The antibody Fv in this example covered one face of a DUF2007 domain-containing protein from Flavobacteriaceae, a surface made of β-strands, a neighboring helix and the loops around them. All structures and outcomes came from model predictions, so experiments might show different effects on binding.

Target sequence: MTDSNFIKVYTGNFAVVKRIAIELNALDINPIIKDQSESAILGGFGGTLAPDFQEVFVHEDELERATEIINKVTKELKS

Starting design: VH: QVQLQESGPGLVKPSETLSLTCTVSGYSNISKLNINWIRQPFGKGLEWMGYILPTDQTLFNPSLKNRVTISRDTSKNQFSLKLSSVTAADTAVYYCARTSSRDLLKYWGQGTTVTVSS VL: DIQMTQSPSSLSASVGDRVTITCRASQDISKYLNWYQQKPGKAPKLLIYYANKLQSGVPSRFSGSGSGTDYTFTISSLQPEDIATYFCQQVRSYPYTFGGGTKLEIK

Numbering runs sequentially along each chain rather than following an antibody scheme, and residues labeled heavy or light belong to the binder. At the start, CDR-H2 lay along the target strand from Ile7 to Thr11 and reached Leu63, Thr67 and Ile70 on the helix. CDR-H3 formed salt bridges with target Asp3 and Lys8, while CDR-L3 met target Asp35, Gln36, Phe53 and Glu55. Each mutant was compared with the parent sequence, meaning the best design at that point.

## Light P95I

Light P95I, in CDR-L3, gave a better predicted binder and became the parent sequence. Neither side chain touched the target steadily, but the pose shifted. Heavy Asn34 gained a hydrogen bond to the backbone of target Lys8, heavy Arg102 paired backbone to backbone with target Phe6, and heavy Asp103 formed a salt bridge with target Lys34. Light Tyr96 lost its hydrogen bond to target Glu55. Proline restricts the backbone, so removing it may have let the Fv settle differently.

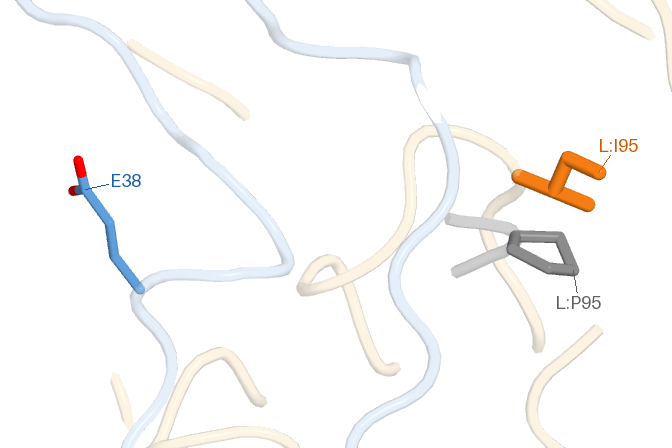
Light P95I is shown with the old side chain in gray, the new one in orange and target Glu38 in blue. The close-ups each come from a single predicted structure, whose polar contacts are dashed; the text follows the consensus of the predictions, so the two can differ.

## Heavy K32R

Predicted affinity was higher with heavy K32R, which was carried forward. The CDR-H1 lysine had rested against target Leu63 and Glu64. Arginine kept the Leu63 contact, formed a salt bridge with Glu64 and hydrogen-bonded to the backbone of target Glu60. The charge was unchanged, so the gain probably came from the longer reach and broad hydrogen-bonding head of arginine.

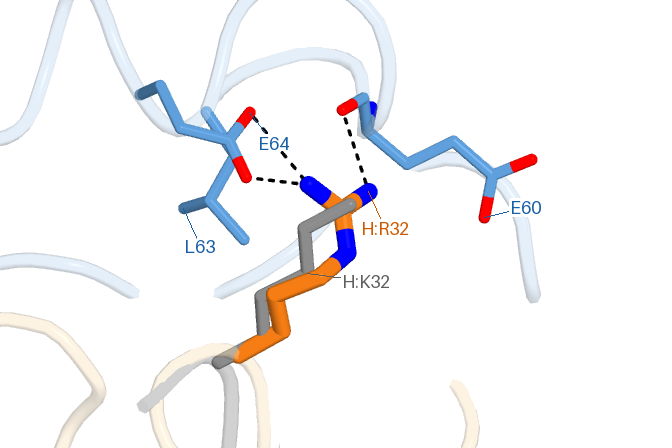
Heavy K32R is shown with target Glu60, Leu63 and Glu64.

## Heavy P54V and R102Y

Together, heavy P54V and R102Y were predicted to be advantageous, and both entered the parent sequence. In CDR-H2, heavy Pro54 had touched target Ile7 and Leu63, whereas valine lay against Val9 and Leu63. In CDR-H3, heavy Tyr102 gave up the arginine's salt bridge with target Asp3, kept the backbone bond to Phe6 and the contact with Phe57, and added side-chain contacts with Phe6 and Ile32.

An aromatic ring plausibly suited that hydrophobic patch, although neither substitution was tested alone. Elsewhere, light Arg92 gained a backbone hydrogen bond to target Gln36, and light Asp28 came near the like-charged target Glu38.

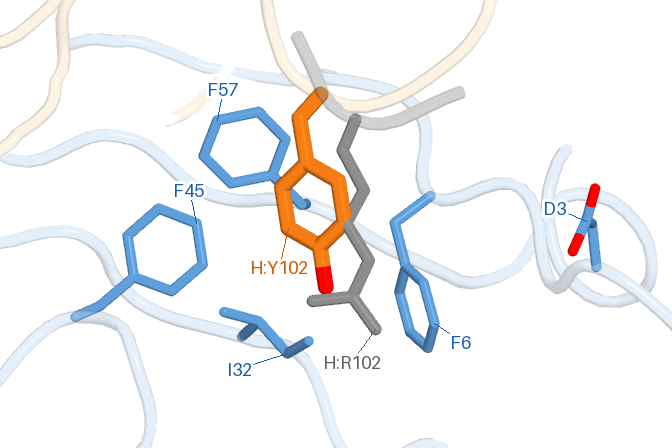
Heavy R102Y is shown with target Asp3, Phe6, Ile32, Phe45 and Phe57.

## Heavy Q57V

Heavy Q57V left predicted affinity about the same, so the parent sequence stayed. The CDR-H2 glutamine had touched target Tyr10 and Thr11 and hydrogen-bonded to the Thr11 backbone. Valine retained only the Tyr10 contact, and heavy Leu59 and light Tyr94 also lost touch with Thr11. The hydrogen bond therefore seemed dispensable.

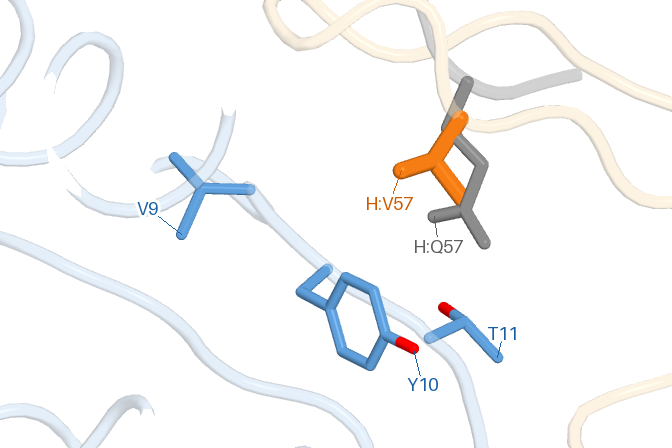
Heavy Q57V is shown with target Val9, Tyr10 and Thr11.

## Heavy Y51L

Heavy Y51L was predicted to be tolerated but was not adopted. The tyrosine had leaned on target Lys8 and hydrogen-bonded to Thr11, while leucine made no lasting contact. Despite its central position in the interface, this CDR-H2 tyrosine apparently contributed little net benefit.

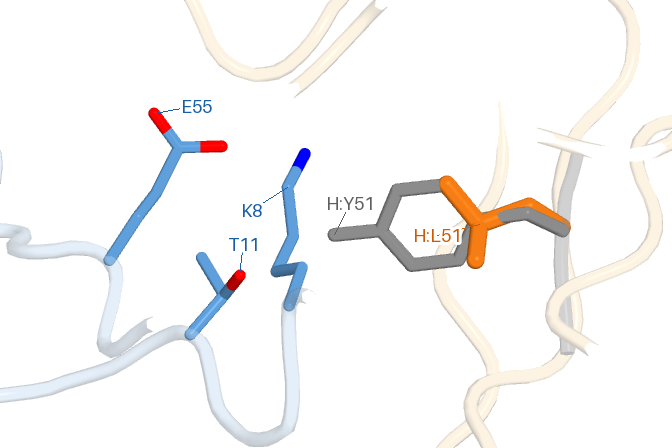
Heavy Y51L is shown with target Lys8, Thr11 and Glu55.

## Heavy L33F

The heavy L33F mutant was neither a better nor a poorer predicted binder, and the parent sequence was retained. Neither residue engaged the target from this CDR-H1 position, so the larger ring presumably had nothing to gain. Light Asp28 was no longer near target Glu38, but that like-charge pairing also vanished in several other neutral mutants and seemed to matter little.

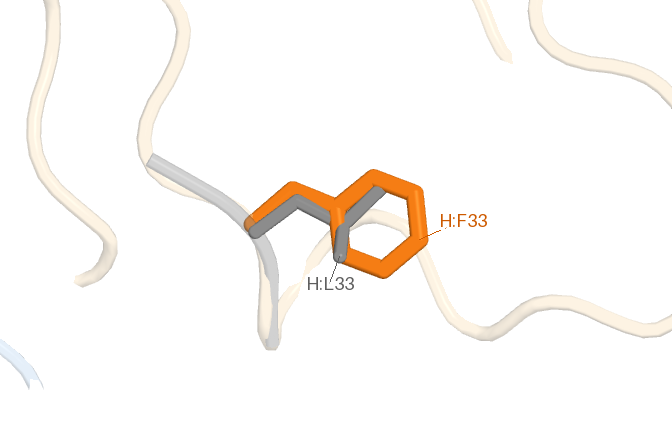
Heavy L33F is shown with no target residue close enough to be drawn.

## Heavy Q57N

With heavy Q57N, predicted affinity was essentially unchanged, as was the parent sequence. The shorter amide kept the contact with target Tyr10 and the hydrogen bond to the Thr11 backbone, losing only its other contact with Thr11. Glutamine, asparagine and valine thus fared alike here, and all touched Tyr10.

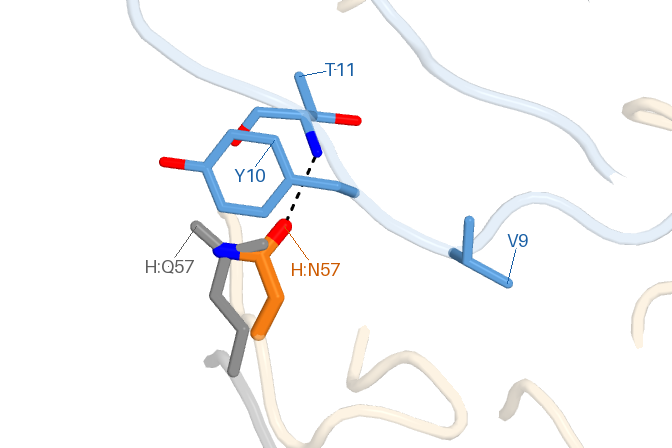
Heavy Q57N is shown with target Val9, Tyr10 and Thr11.

## Light S93Y

Light S93Y was predicted to be tolerated without offering an advantage, and it was left behind. The CDR-L3 serine had only grazed target Gln36. Tyrosine made fuller contact, but neighboring light Tyr94 stopped resting against that same glutamine, so one contact may simply have replaced another.

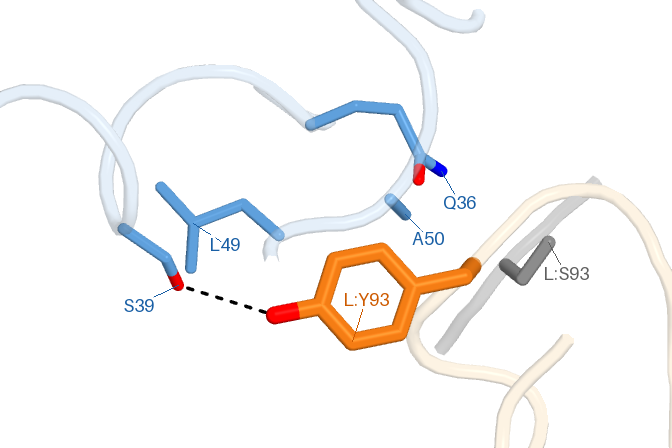
Light S93Y is shown with target Gln36, Ser39, Leu49 and Ala50.

## Heavy D103L

Heavy D103L made a far poorer predicted binder and was discarded. The CDR-H3 aspartate had formed salt bridges with target Lys8 and Lys34, despite lying close to target Glu55. Leucine, similar in size but nonpolar, touched Lys34 and Phe57 and could form neither bridge. Covering those lysines without a countercharge probably cost much more than was gained by relieving repulsion from Glu55.

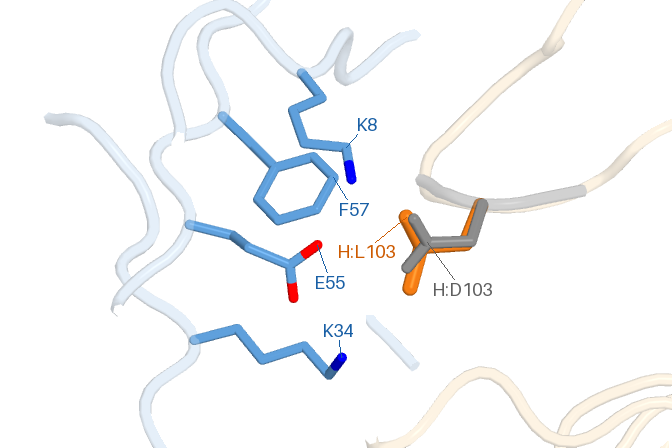
Heavy D103L is shown with target Lys8, Lys34, Glu55 and Phe57.

## Heavy L53K, T55V and L59V with light Y94W

Combining heavy L53K, T55V and L59V with light Y94W was predicted to be severely damaging, and none was kept. The mutant could not be placed reliably on the target, so its contacts were unknown.

In the parent sequence, heavy Leu53 covered target Lys8, Val9 and Tyr10. Heavy Thr55 hydrogen-bonded to the Val9 backbone and touched Val9, Thr67 and Ile70, and heavy Leu59 met Thr11. Light Tyr94 sat among target Thr11, Gln36, Phe53 and Glu55. A new positive charge beside target Lys8, loss of the threonine hydroxyl or crowding by tryptophan could each have contributed, but their effects could not be separated.

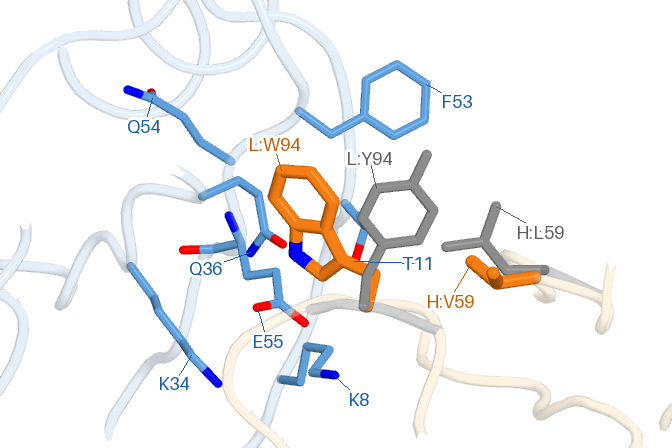
Light Y94W and heavy L59V are laid onto the earlier design's pose, with target Lys8, Thr11, Lys34, Gln36, Phe53, Gln54 and Glu55.

## Heavy R32S

Predicted affinity was lower with heavy R32S, so arginine stayed. Serine only brushed target Leu63, losing both the salt bridge to Glu64 and the hydrogen bond to the Glu60 backbone. It was probably too short to engage the helix properly.

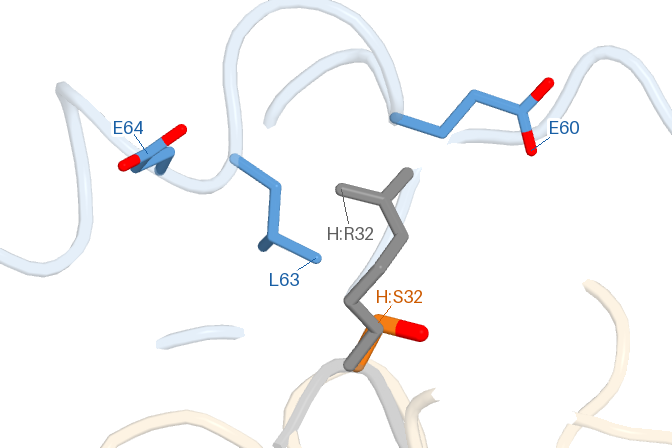
Heavy R32S is shown with target Glu60, Leu63 and Glu64.

## Light Y94H and I95P

Light Y94H paired with I95P gave a comparable predicted binder, which did not replace the parent sequence. Histidine touched and hydrogen-bonded to target Gln36 but lost the tyrosine's contacts with Thr11, Phe53 and Glu55. The restored proline, like isoleucine, made no steady contact. Heavy Tyr51 switched its hydrogen bond from target Thr11 to Lys8.

Bringing proline back at no apparent cost suggested that the earlier benefit of isoleucine depended on context, or that histidine offset its removal.

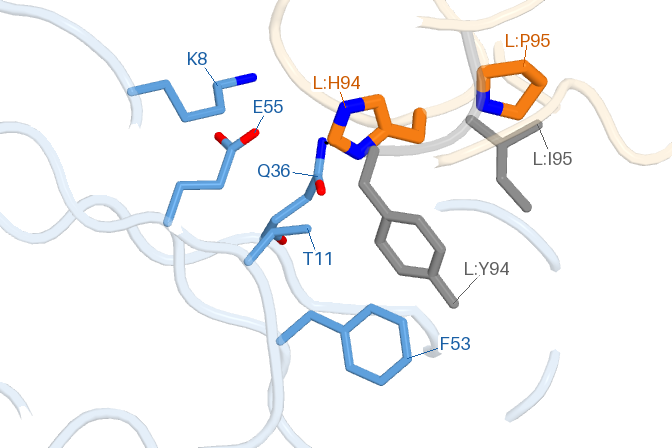
Light Y94H and I95P are shown with target Lys8, Thr11, Gln36, Phe53 and Glu55.

## Heavy R32Y

The heavy R32Y mutant was a poorer predicted binder and was dropped. Tyrosine reached target Leu63 and Glu64 but made neither the salt bridge nor the bond to the Glu60 backbone. Since lysine and serine also lacked these interactions and trailed arginine, specific polar bonding seemed to count for more than bulk or charge alone.

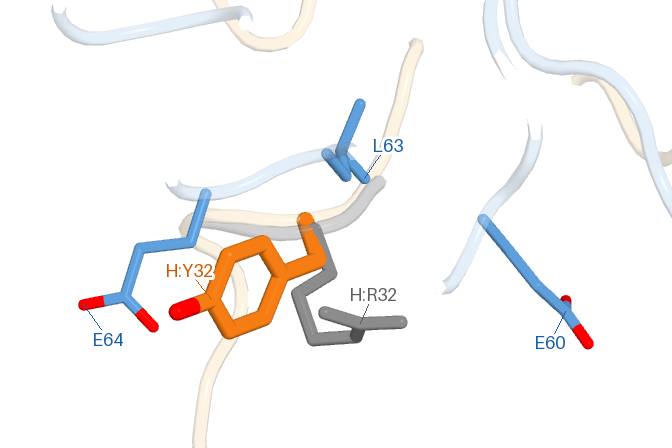
Heavy R32Y is shown with target Glu60, Leu63 and Glu64.

## Heavy Q57V with light Y49G, Y50D and Y94H

Heavy Q57V together with light Y49G, Y50D and Y94H raised predicted affinity, and all were carried forward. Heavy Val57 again touched only target Tyr10, and light His94 retained only the contact with target Phe53. Light positions 49, in the framework, and 50, in CDR-L2, had no steady target contact before or after. Heavy Leu59 gained contact with target Phe53, while heavy Tyr51 rested against target Thr11 instead of hydrogen-bonding to it.

These contacts did not clearly explain the gain. Heavy Q57V had been neutral alone, and light Y94H neutral alongside I95P, which left an indirect effect of the other substitutions, or of the combination, as possibilities.

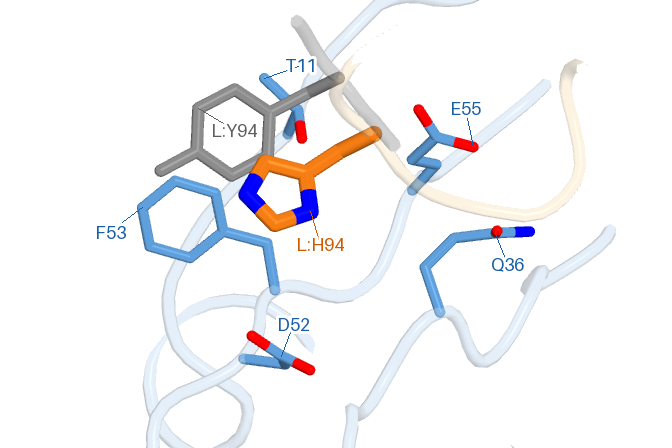
Light Y94H is shown with target Thr11, Gln36, Asp52, Phe53 and Glu55.

## Heavy R32P, N34Y, L53I and D103N

Predicted affinity was far lower with heavy R32P, N34Y, L53I and D103N, and the parent sequence stood. The pose shifted, heavy Pro32 lost the arginine's hold on the helix, and heavy Val54 lost contact with target Leu63. Heavy Tyr34 touched target Lys8 without the asparagine's bond to its backbone, while heavy Ile53 preserved the leucine's contacts. Heavy Asn103 hydrogen-bonded to target Lys8 and Glu55 in place of the lysine salt bridges.

The losses at heavy 32 and 103 echoed the single mutants and were likely contributors, though no substitution was isolated here.

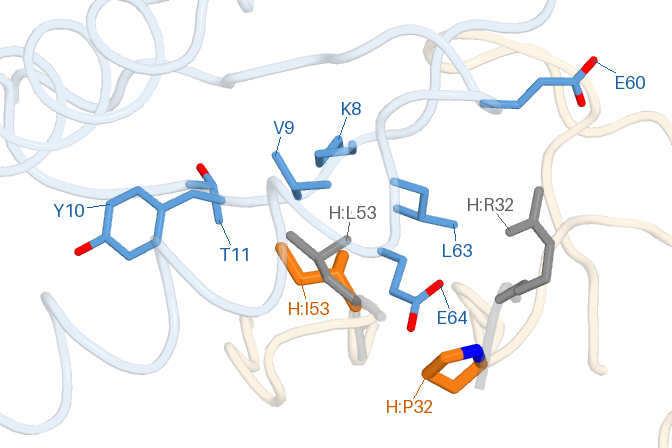
Heavy L53I and R32P are shown with target Lys8, Val9, Tyr10, Thr11, Glu60, Leu63 and Glu64.

## The resulting design

The best design carried heavy K32R, P54V, Q57V and R102Y with light Y49G, Y50D, Y94H and P95I. It was a far better predicted binder than the start, with a confidently modeled interface.

Final sequence: VH: QVQLQESGPGLVKPSETLSLTCTVSGYSNISRLNINWIRQPFGKGLEWMGYILVTDVTLFNPSLKNRVTISRDTSKNQFSLKLSSVTAADTAVYYCARTSSYDLLKYWGQGTTVTVSS VL: DIQMTQSPSSLSASVGDRVTITCRASQDISKYLNWYQQKPGKAPKLLIGDANKLQSGVPSRFSGSGSGTDYTFTISSLQPEDIATYFCQQVRSHIYTFGGGTKLEIK

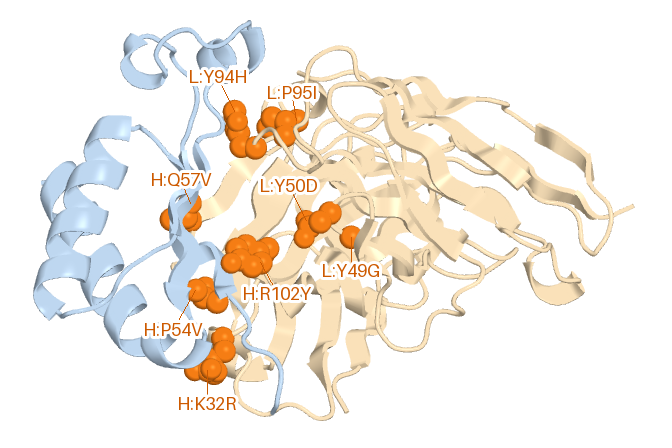
The final complex is shown with the target in pale blue, the binder in pale orange and side chains that differ from the start as orange spheres.

Most clearly, the predictions favored aspartate at heavy 103, paired with target Lys8 and Lys34, and arginine at heavy 32, bonding to target Glu64 and the Glu60 backbone. With less direct evidence, they favored an aromatic residue at heavy 102 against target Phe6, Ile32 and Phe57, and aliphatic residues at heavy 53 and 54 over the Lys8 to Tyr10 strand and Leu63. The best design also retained polar heavy Asn34 and Thr55, which bonded to that strand's backbone, and CDR-L3 bonds to target Lys34 through Gln36.

Heavy 33, 51 and 57 and light 93 tolerated the replacements tried. The predictions argued against removing the negative charge at heavy 103, replacing the arginine at heavy 32, or changing several strand-contacting CDR-H2 residues and light 94 at once.